# Fitting a Minibinder to a Helix-Turn-Helix Protein

How can a small protein grip a surface where alanine and leucine lie among arginines and lysines? Nonpolar groups favor being covered, whereas charged groups give up water reluctantly unless they find a partner. This site on the target, a helix-turn-helix protein from Gammaproteobacteria, presents both kinds of chemistry to a helical minibinder of 67 residues.

Target sequence: MPGSLATQHFARRLKAARLAAGYTQTELGVRIGLEEDVASTRINRYEKAVHKADIETIEKMARELGVPAAYLLASDDRLAKAILGFASLKPGDQDAVLAAIKKLAPNLPDIV

Starting binder sequence: SAEMEARRRRYMALIREMLASGLLTPEEREIAEELLEFLEEESDTVGHEAVYPAADAIERRWRRAAA

The two are predicted to dock like this:
């Protein structure tokens, strides 16, 4: 599949999160279970949007990078920022944010 | 914005100075080079700000090495 907007967002966010964590491509790859001699090539292909990671791999990368998998997959930058910010909050503050969202969007579906 | 662009340029200049110094470890040099490439991409100011703490961490060690 050609580089969709979602694939481009994922690739860019993966690189940003890796650099923010201070990891080389090799180090990230090894942390998610890749052999050292292929780690950088595999991570580079994800960051160039040439190869798609499966869900399990995305979850492993997100965990090692300290970001939500949803951040990597978010449909736009405003949503990505909101996800990252929410994940950084203590549970009580998360509840306050959820209450504020319900107040601003009272017809939000209860499908969680 | 003009402020975001100015900050980006300041970080790129810092990274170039650190790379030119010869004082970075091989791992720091690899990351610094990737940070510079990442910041040179103009389209993602949100992503740019996320990496500035990594540049700051390298700078702190670099200044101790230069002292």
């Amino acid at each position: 599949m050609p580089g969709s907007l979602a694939t481009q967002h994922f690739a860019r966010r993966l690189k940003a999160a890796r650099l923010a964590a201070g990891y080389t491509q090799t180090e990230l790859g090894v942390r998610i279970g890749l052999e050292e001699d292929v780690a950088s090539t595999r991570i580079n292909r994800y960051e160039k949007a040439v190869h798609k990671a499966d869900i399990e791999t995305i979850e492993k990368m997100a965990r090692e990078l300290g970001v939500p998998a949803a951040y990597l997959l978010a449909s736009d930058d405003r949503l990505a920022k909101a996800i990252l910010g929410f994940a950084s909050l203590k549970p009580g503050d998360q509840d306050a944010v959820l209450a504020a969202i319900k107040k601003l969007a009272p017809n939000l579906p209860d499908i969680v | 914005s003009a402020e975001m662009e100015a900050r980006r340029r300041r970080y790129m200049a810092l990274i170039r100075e650190m790379l030119a110094s010869g004082l970075l470890t091989p791992e720091e040099r690899e990351i610094a080079e990737e940070l510079l490439e990442f910041l040179e991409e103009e389209s993602d100011t949100v992503g740019h700000e996320a990496v500035y703490p990594a540049a700051d961490a390298i700078e702190r060690r670099w200044r101790r090495a230069a002292a």

The structures and the effects on binding all come from computation, so they are plausible estimates rather than measurements.

## 1. Ala50Ile

Q: Ala50, in helix 3 of the starting binder, only grazes target Ala20. What does isoleucine do in its place?

A: It is predicted to boost binding greatly, and this variant becomes the best design so far. Ile50 rests against both Ala16 and Ala20 of the target. These small residues probably leave room that a larger nonpolar side chain can fill, shielding more surface from water.

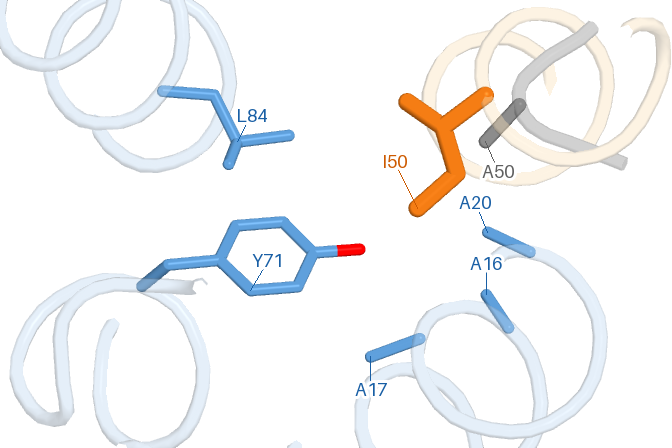
Ala50Ile, with the old side chain in gray, the new one in orange, and target Ala16, Ala17, Ala20, Tyr71 and Leu84 in blue. Each close-up shows one of several predicted models, with close polar atoms joined by dashes; only those that persist from model to model count as bonds in the text.

## 2. Glu37Thr

Q: Glu37, in binder helix 2, forms a salt bridge with target Lys15. How does a threonine variant compare?

A: The substitution is predicted to be neutral and is not kept. Thr37 has no lasting contact with the target, and the bridge from binder Asp44 to target Arg12 also disappears. Such ion pairs may gain little over contact with water.

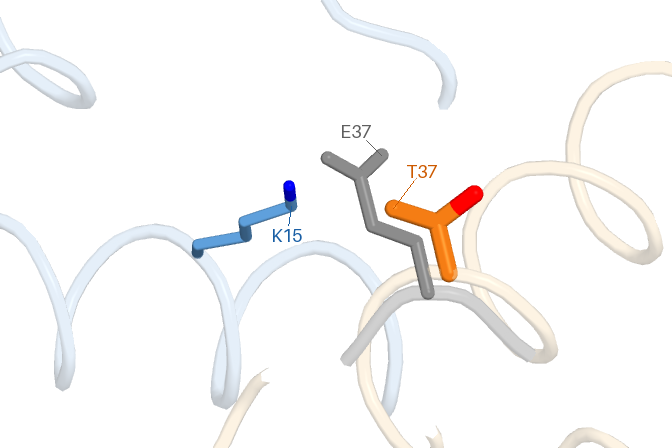
Glu37Thr beside target Lys15.

## 3. Glu41Val

Q: Farther along binder helix 2, Glu41 pairs with target Arg12. What follows when it becomes valine?

A: Predicted binding is essentially unchanged, so glutamate stays. Val41 loses the salt bridge and finds no steady replacement, which suggests that this pairing contributes little on balance.

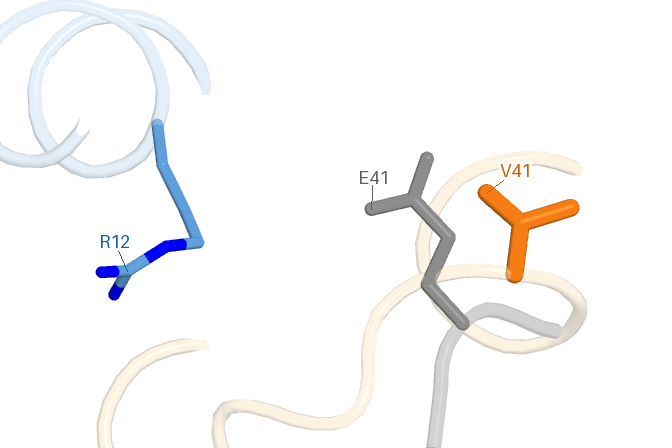
Glu41Val beside target Arg12.

## 4. Glu34Asp

Q: Glu34 of binder helix 2 forms a salt bridge with target Arg18, touches target Leu19 and lies near the negative charge of target Glu47. What is the effect of aspartate, one carbon shorter?

A: Aspartate is expected to enhance affinity and is carried forward. It retains the Arg18 and Leu19 contacts without approaching Glu47 so closely, while binder Glu37 gains a bridge to target Lys48. Reduced repulsion is a likely reason, perhaps helped by the new ion pair.

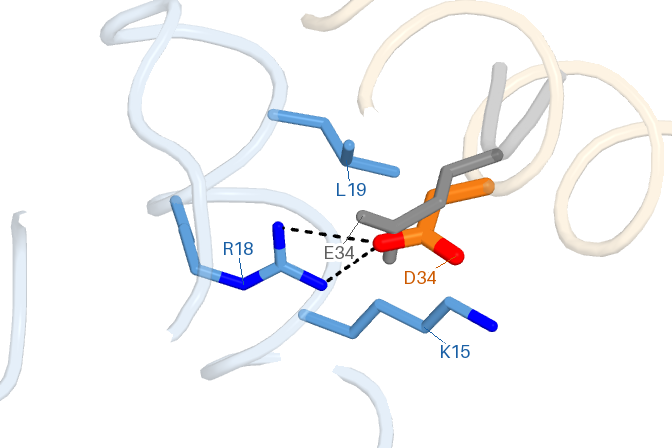
Glu34Asp with target Lys15, Arg18 and Leu19.

## 5. Glu30Tyr

Q: Glu30, in binder helix 2, lies against Thr24 in a target loop. How does tyrosine fare here?

A: It underperforms badly in silico and is discarded. Tyr30 still meets Thr24 and adds a hydrogen bond to target Gln25, so the contacts do not explain the decline. The bulky ring may be hard to accommodate beside the loop.

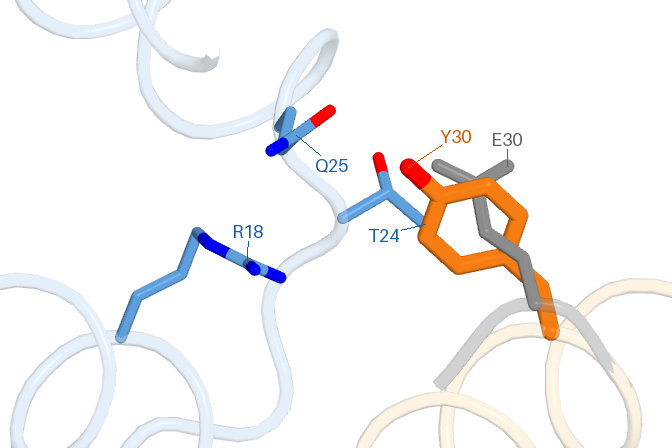
Glu30Tyr with target Arg18, Thr24 and Gln25.

## 6. Val51Met

Q: Val51 of binder helix 3 sits against target Ala16 and Leu19. What happens with the longer, more flexible methionine?

A: Predicted binding is weaker, and valine is retained. Met51 reaches the same residues, but binder Phe38 loses contact with target Leu19. The longer chain plausibly crowds a neighbor that shares this patch.

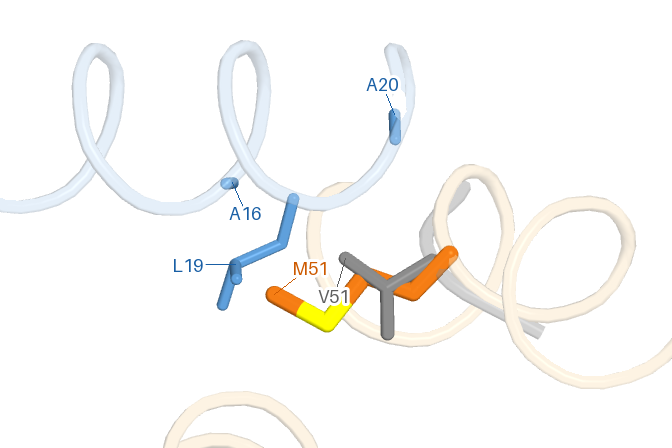
Val51Met with target Ala16, Leu19 and Ala20.

## 7. Asp34Trp

Q: Asp34 in binder helix 2 pairs with target Arg18 and touches target Leu19. What comes of substituting tryptophan?

A: The change is predicted to be strongly deleterious, so aspartate stays. The variant cannot be placed reliably on the target, leaving its contacts unknown. Tryptophan cannot form the salt bridge and is probably too large for the space.

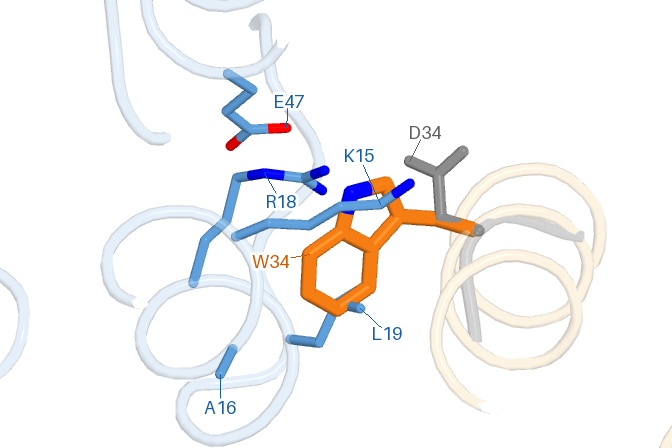
Asp34Trp, laid onto the earlier design's pose, with target Lys15, Ala16, Arg18, Leu19 and Glu47.

## 8. Glu30Gln

Q: Glutamine has nearly the shape of glutamate but no charge. How does it do in place of Glu30, which meets target Thr24 from binder helix 2?

A: No real change in affinity is expected, and Glu30 remains. Gln30 makes the same contact with Thr24. Taken with the tyrosine variant, this suggests that shape matters more than charge here.

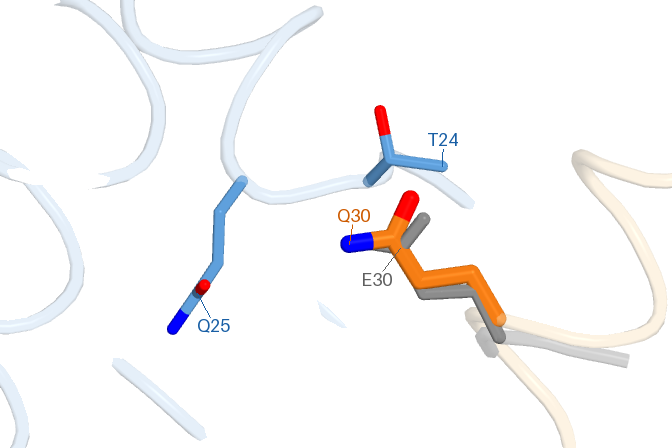
Glu30Gln with target Thr24 and Gln25.

## 9. Arg61Asp

Q: Arg61, in binder helix 3, has no persistent contact with the target. What does reversing its charge with aspartate do?

A: It is predicted to diminish binding sharply and is dropped. Asp61 has no steady target partner either, yet the interface shifts. Binder Asp34 and Val51 lose target Leu19, binder Ile50 exchanges target Ala20 for Tyr71, and binder Glu49 gains a bridge to target Lys81. The cause is presumably indirect: aspartate is a poor helix former, and the reversed charge may disturb the binder's own structure.

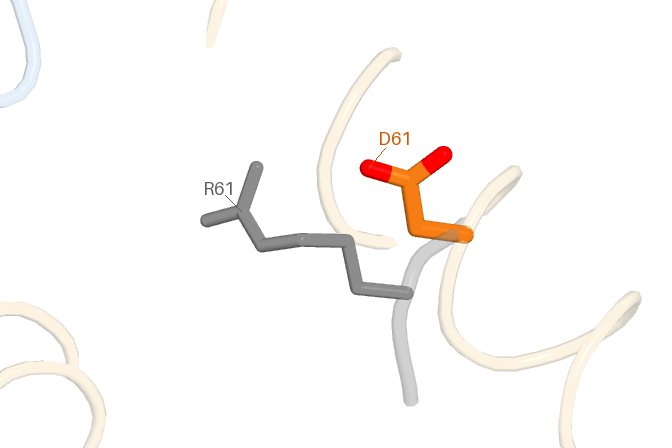
Arg61Asp, with no target residue near enough to be drawn.

## 10. Ser43Asn

Q: Ser43, in the loop between binder helices 2 and 3, just brushes target Asp77. How does asparagine compare?

A: The two perform alike in silico, and serine is kept. Asn43 makes no steady target contact, so the original light touch probably counts for little.

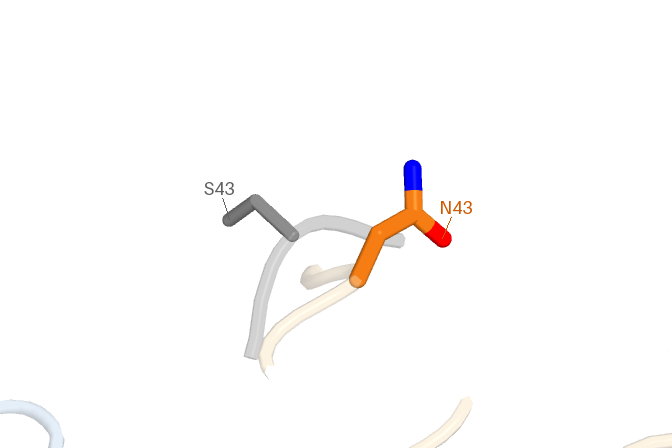
Ser43Asn, with no target residue within drawing distance.

## 11. Val46Ala

Q: Val46 of binder helix 3 leans on target Asp77 and Lys81. What results from trimming it to alanine?

A: Predicted binding holds about level, and the best design so far keeps valine. Ala46 maintains neither contact, suggesting that this part of the interface bears little load.

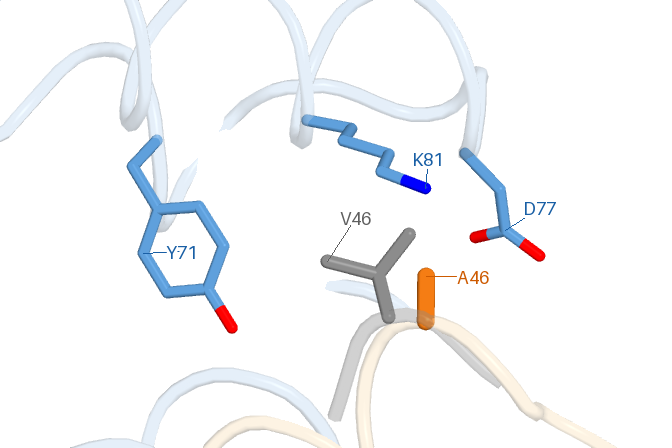
Val46Ala with target Tyr71, Asp77 and Lys81.

## 12. Ala54Trp

Q: In the best design so far, Ala54 of helix 3 makes only glancing contact with target Leu19 and Ala20. What does tryptophan do here?

A: It is expected to reduce affinity and is not adopted. Trp54 lies against Gly22 in the target loop instead, and binder Asp34 loses contact with target Leu19. The ring seems too large to settle where alanine sits.

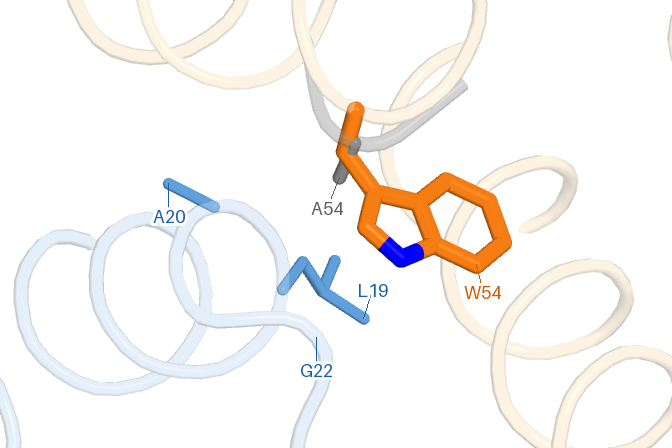
Ala54Trp with target Leu19, Ala20 and Gly22.

## 13. Leu35Phe

Q: Leu35, in binder helix 2, nestles against target Leu19. How does the aromatic phenylalanine fare?

A: Predicted binding is much weaker, so leucine stays. Phe35 still touches Leu19, but binder Val51 no longer does, and binder Ile50 parts from target Ala20. The ring probably pushes helix 3 out of position, a cost that a new bridge from binder Glu49 to target Lys81 does not appear to repay.

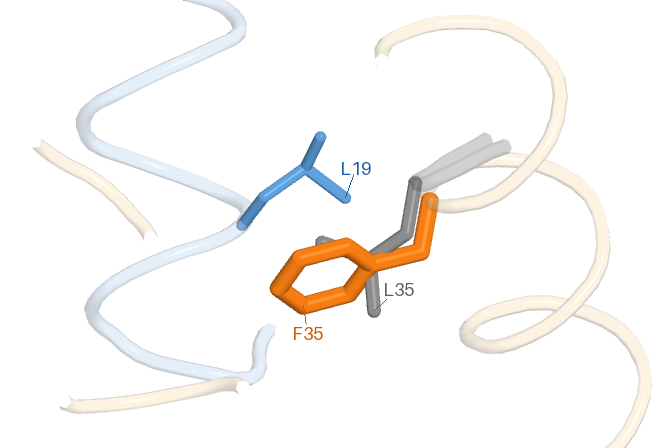
Leu35Phe beside target Leu19.

## 14. Leu35Val

Q: What if binder Leu35, with its contact to target Leu19, becomes the smaller valine?

A: This variant underperforms the best design so far in silico and is set aside. Val35 keeps the contact, but binder Phe38 loses target Leu19 and binder Val51 loses target Ala16. Since both larger and smaller side chains disturb the neighbors, leucine's particular shape likely helps organize the cluster.

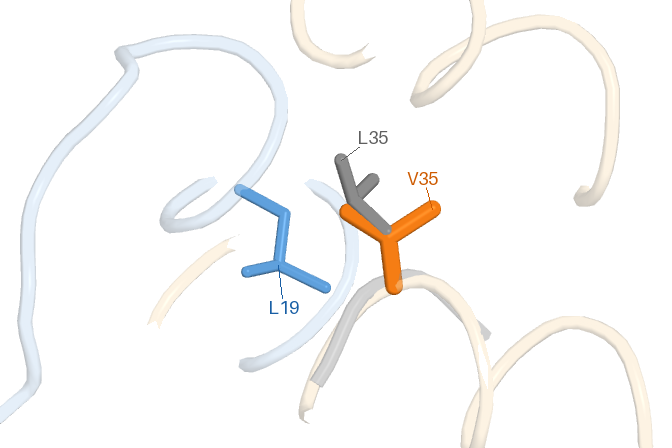
Leu35Val beside target Leu19.

## 15. Ala54Thr

Q: Ala54 in binder helix 3 skims target Leu19 and Ala20. What is the effect of threonine, which adds a methyl and a hydroxyl group?

A: The substitution is predicted to be beneficial and joins the best design so far. Thr54 hydrogen-bonds to the backbone of target Leu19 and Ala20. They lie near the end of a helix, where carbonyl groups often lack partners, and a compact donor can probably reach them where tryptophan does not fit.

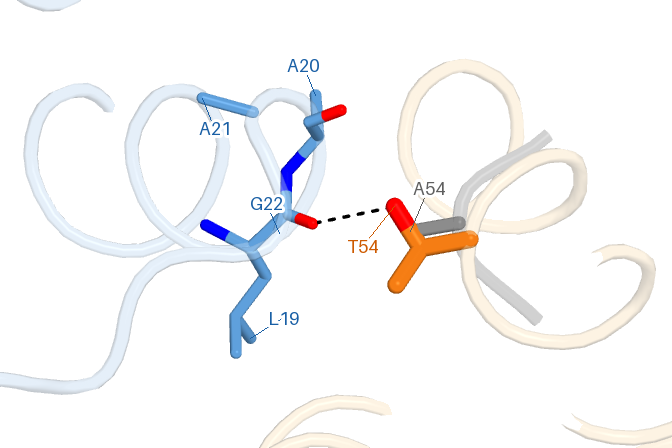
Ala54Thr with target Leu19, Ala20, Ala21 and Gly22.

## 16. Leu35Tyr

Q: Leu35 of binder helix 2 rests on target Leu19. What happens with tyrosine, a ring with a polar tip?

A: A large reduction in affinity is expected, and leucine is retained. No trustworthy arrangement of the complex emerges, so there are no contacts to interpret. As with phenylalanine, bulk is a likely problem, and burying a hydroxyl group could add to it.

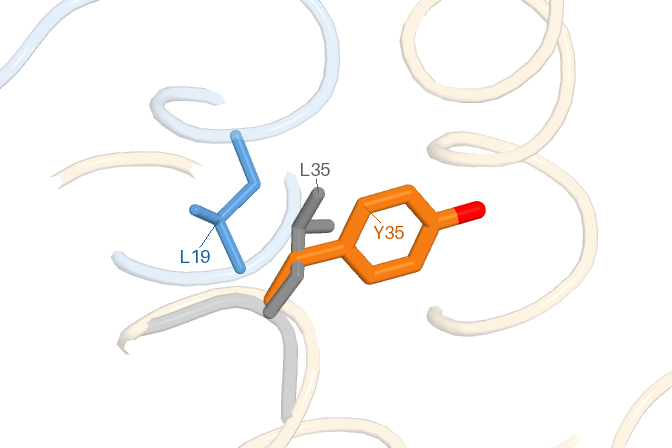
Leu35Tyr beside target Leu19.

## 17. Gly47Met

Q: Gly47, in binder helix 3, scarcely reaches target Ala16. What does adding a methionine side chain do?

A: It is predicted to be neutral, so glycine remains. Met47 lies along target Arg12 and Arg13. Contact between such flexible side chains may cost about as much in lost motion as it returns.

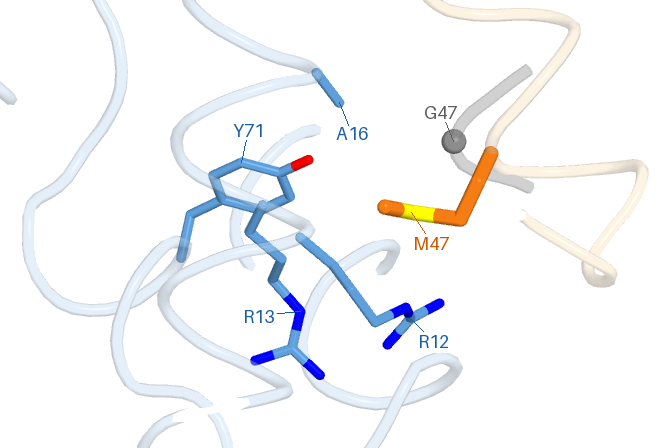
Gly47Met with target Arg12, Arg13, Ala16 and Tyr71.

## 18. Glu42Ser

Q: Glu42, in the loop after binder helix 2, has no stable partner on the target. How does serine compare?

A: Predicted binding is stronger, and the substitution is kept. Ser42 makes only faint contact with target Arg12, too little to explain the gain. Serine may suit the loop's conformation or ease repulsion within this acidic stretch of the binder.

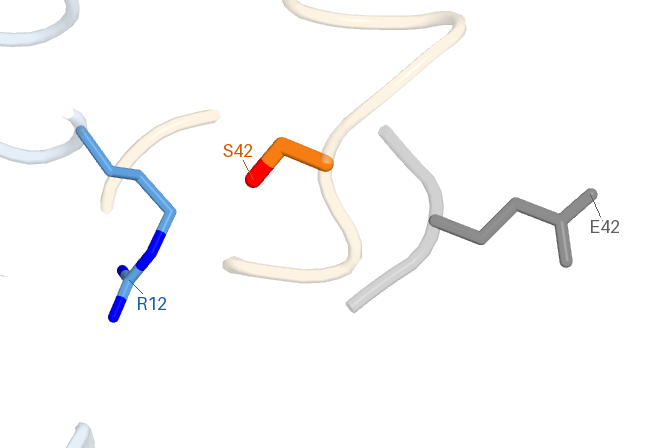
Glu42Ser beside target Arg12, with the old binder laid onto the new pose.

## The resulting design

The best design overall combines Glu34Asp, Glu42Ser, Ala50Ile and Ala54Thr, and it far outperforms the starting binder in silico. Its interface is modelled with confidence, although whether it really binds is unknown.

Final binder sequence: SAEMEARRRRYMALIREMLASGLLTPEEREIAEDLLEFLEESSDTVGHEIVYPTADAIERRWRRAAA

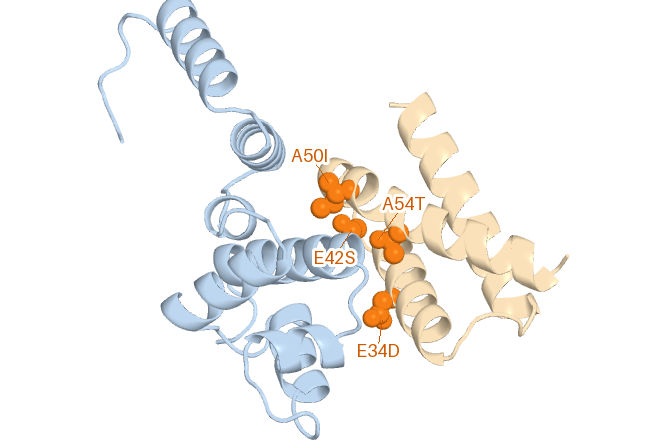
The whole final complex, with the target in pale blue, the binder in pale orange and the side chains that differ from the start as orange spheres.

## What this target wants from a binder

The predictions favor a closely fitted nonpolar cluster over target Ala16, Leu19 and Ala20, supplied by binder Leu35, Phe38, Ile50 and Val51. Among the residues tried, position 35 does best with leucine, 50 with isoleucine and 51 with compact valine. Phe38 is never varied, so its role is inferred from contacts alone.

Around this cluster, they favor short polar side chains on the binder: aspartate at 34 to pair with target Arg18 while staying clear of target Glu47, threonine at 54 to meet the target backbone, and serine at loop position 42. The substitutions tried at binder positions 37, 41, 43, 46 and 47 make little predicted difference, even when contacts come or go.

The changes to avoid in the binder, by these predictions, are aromatic rings at 30, 34, 35 and 54, valine at 35, methionine at 51 and aspartate in place of Arg61. Wherever a variant is modelled with a neighboring binder residue pulled off target Leu19, predicted binding is weaker, whatever contacts it gains elsewhere.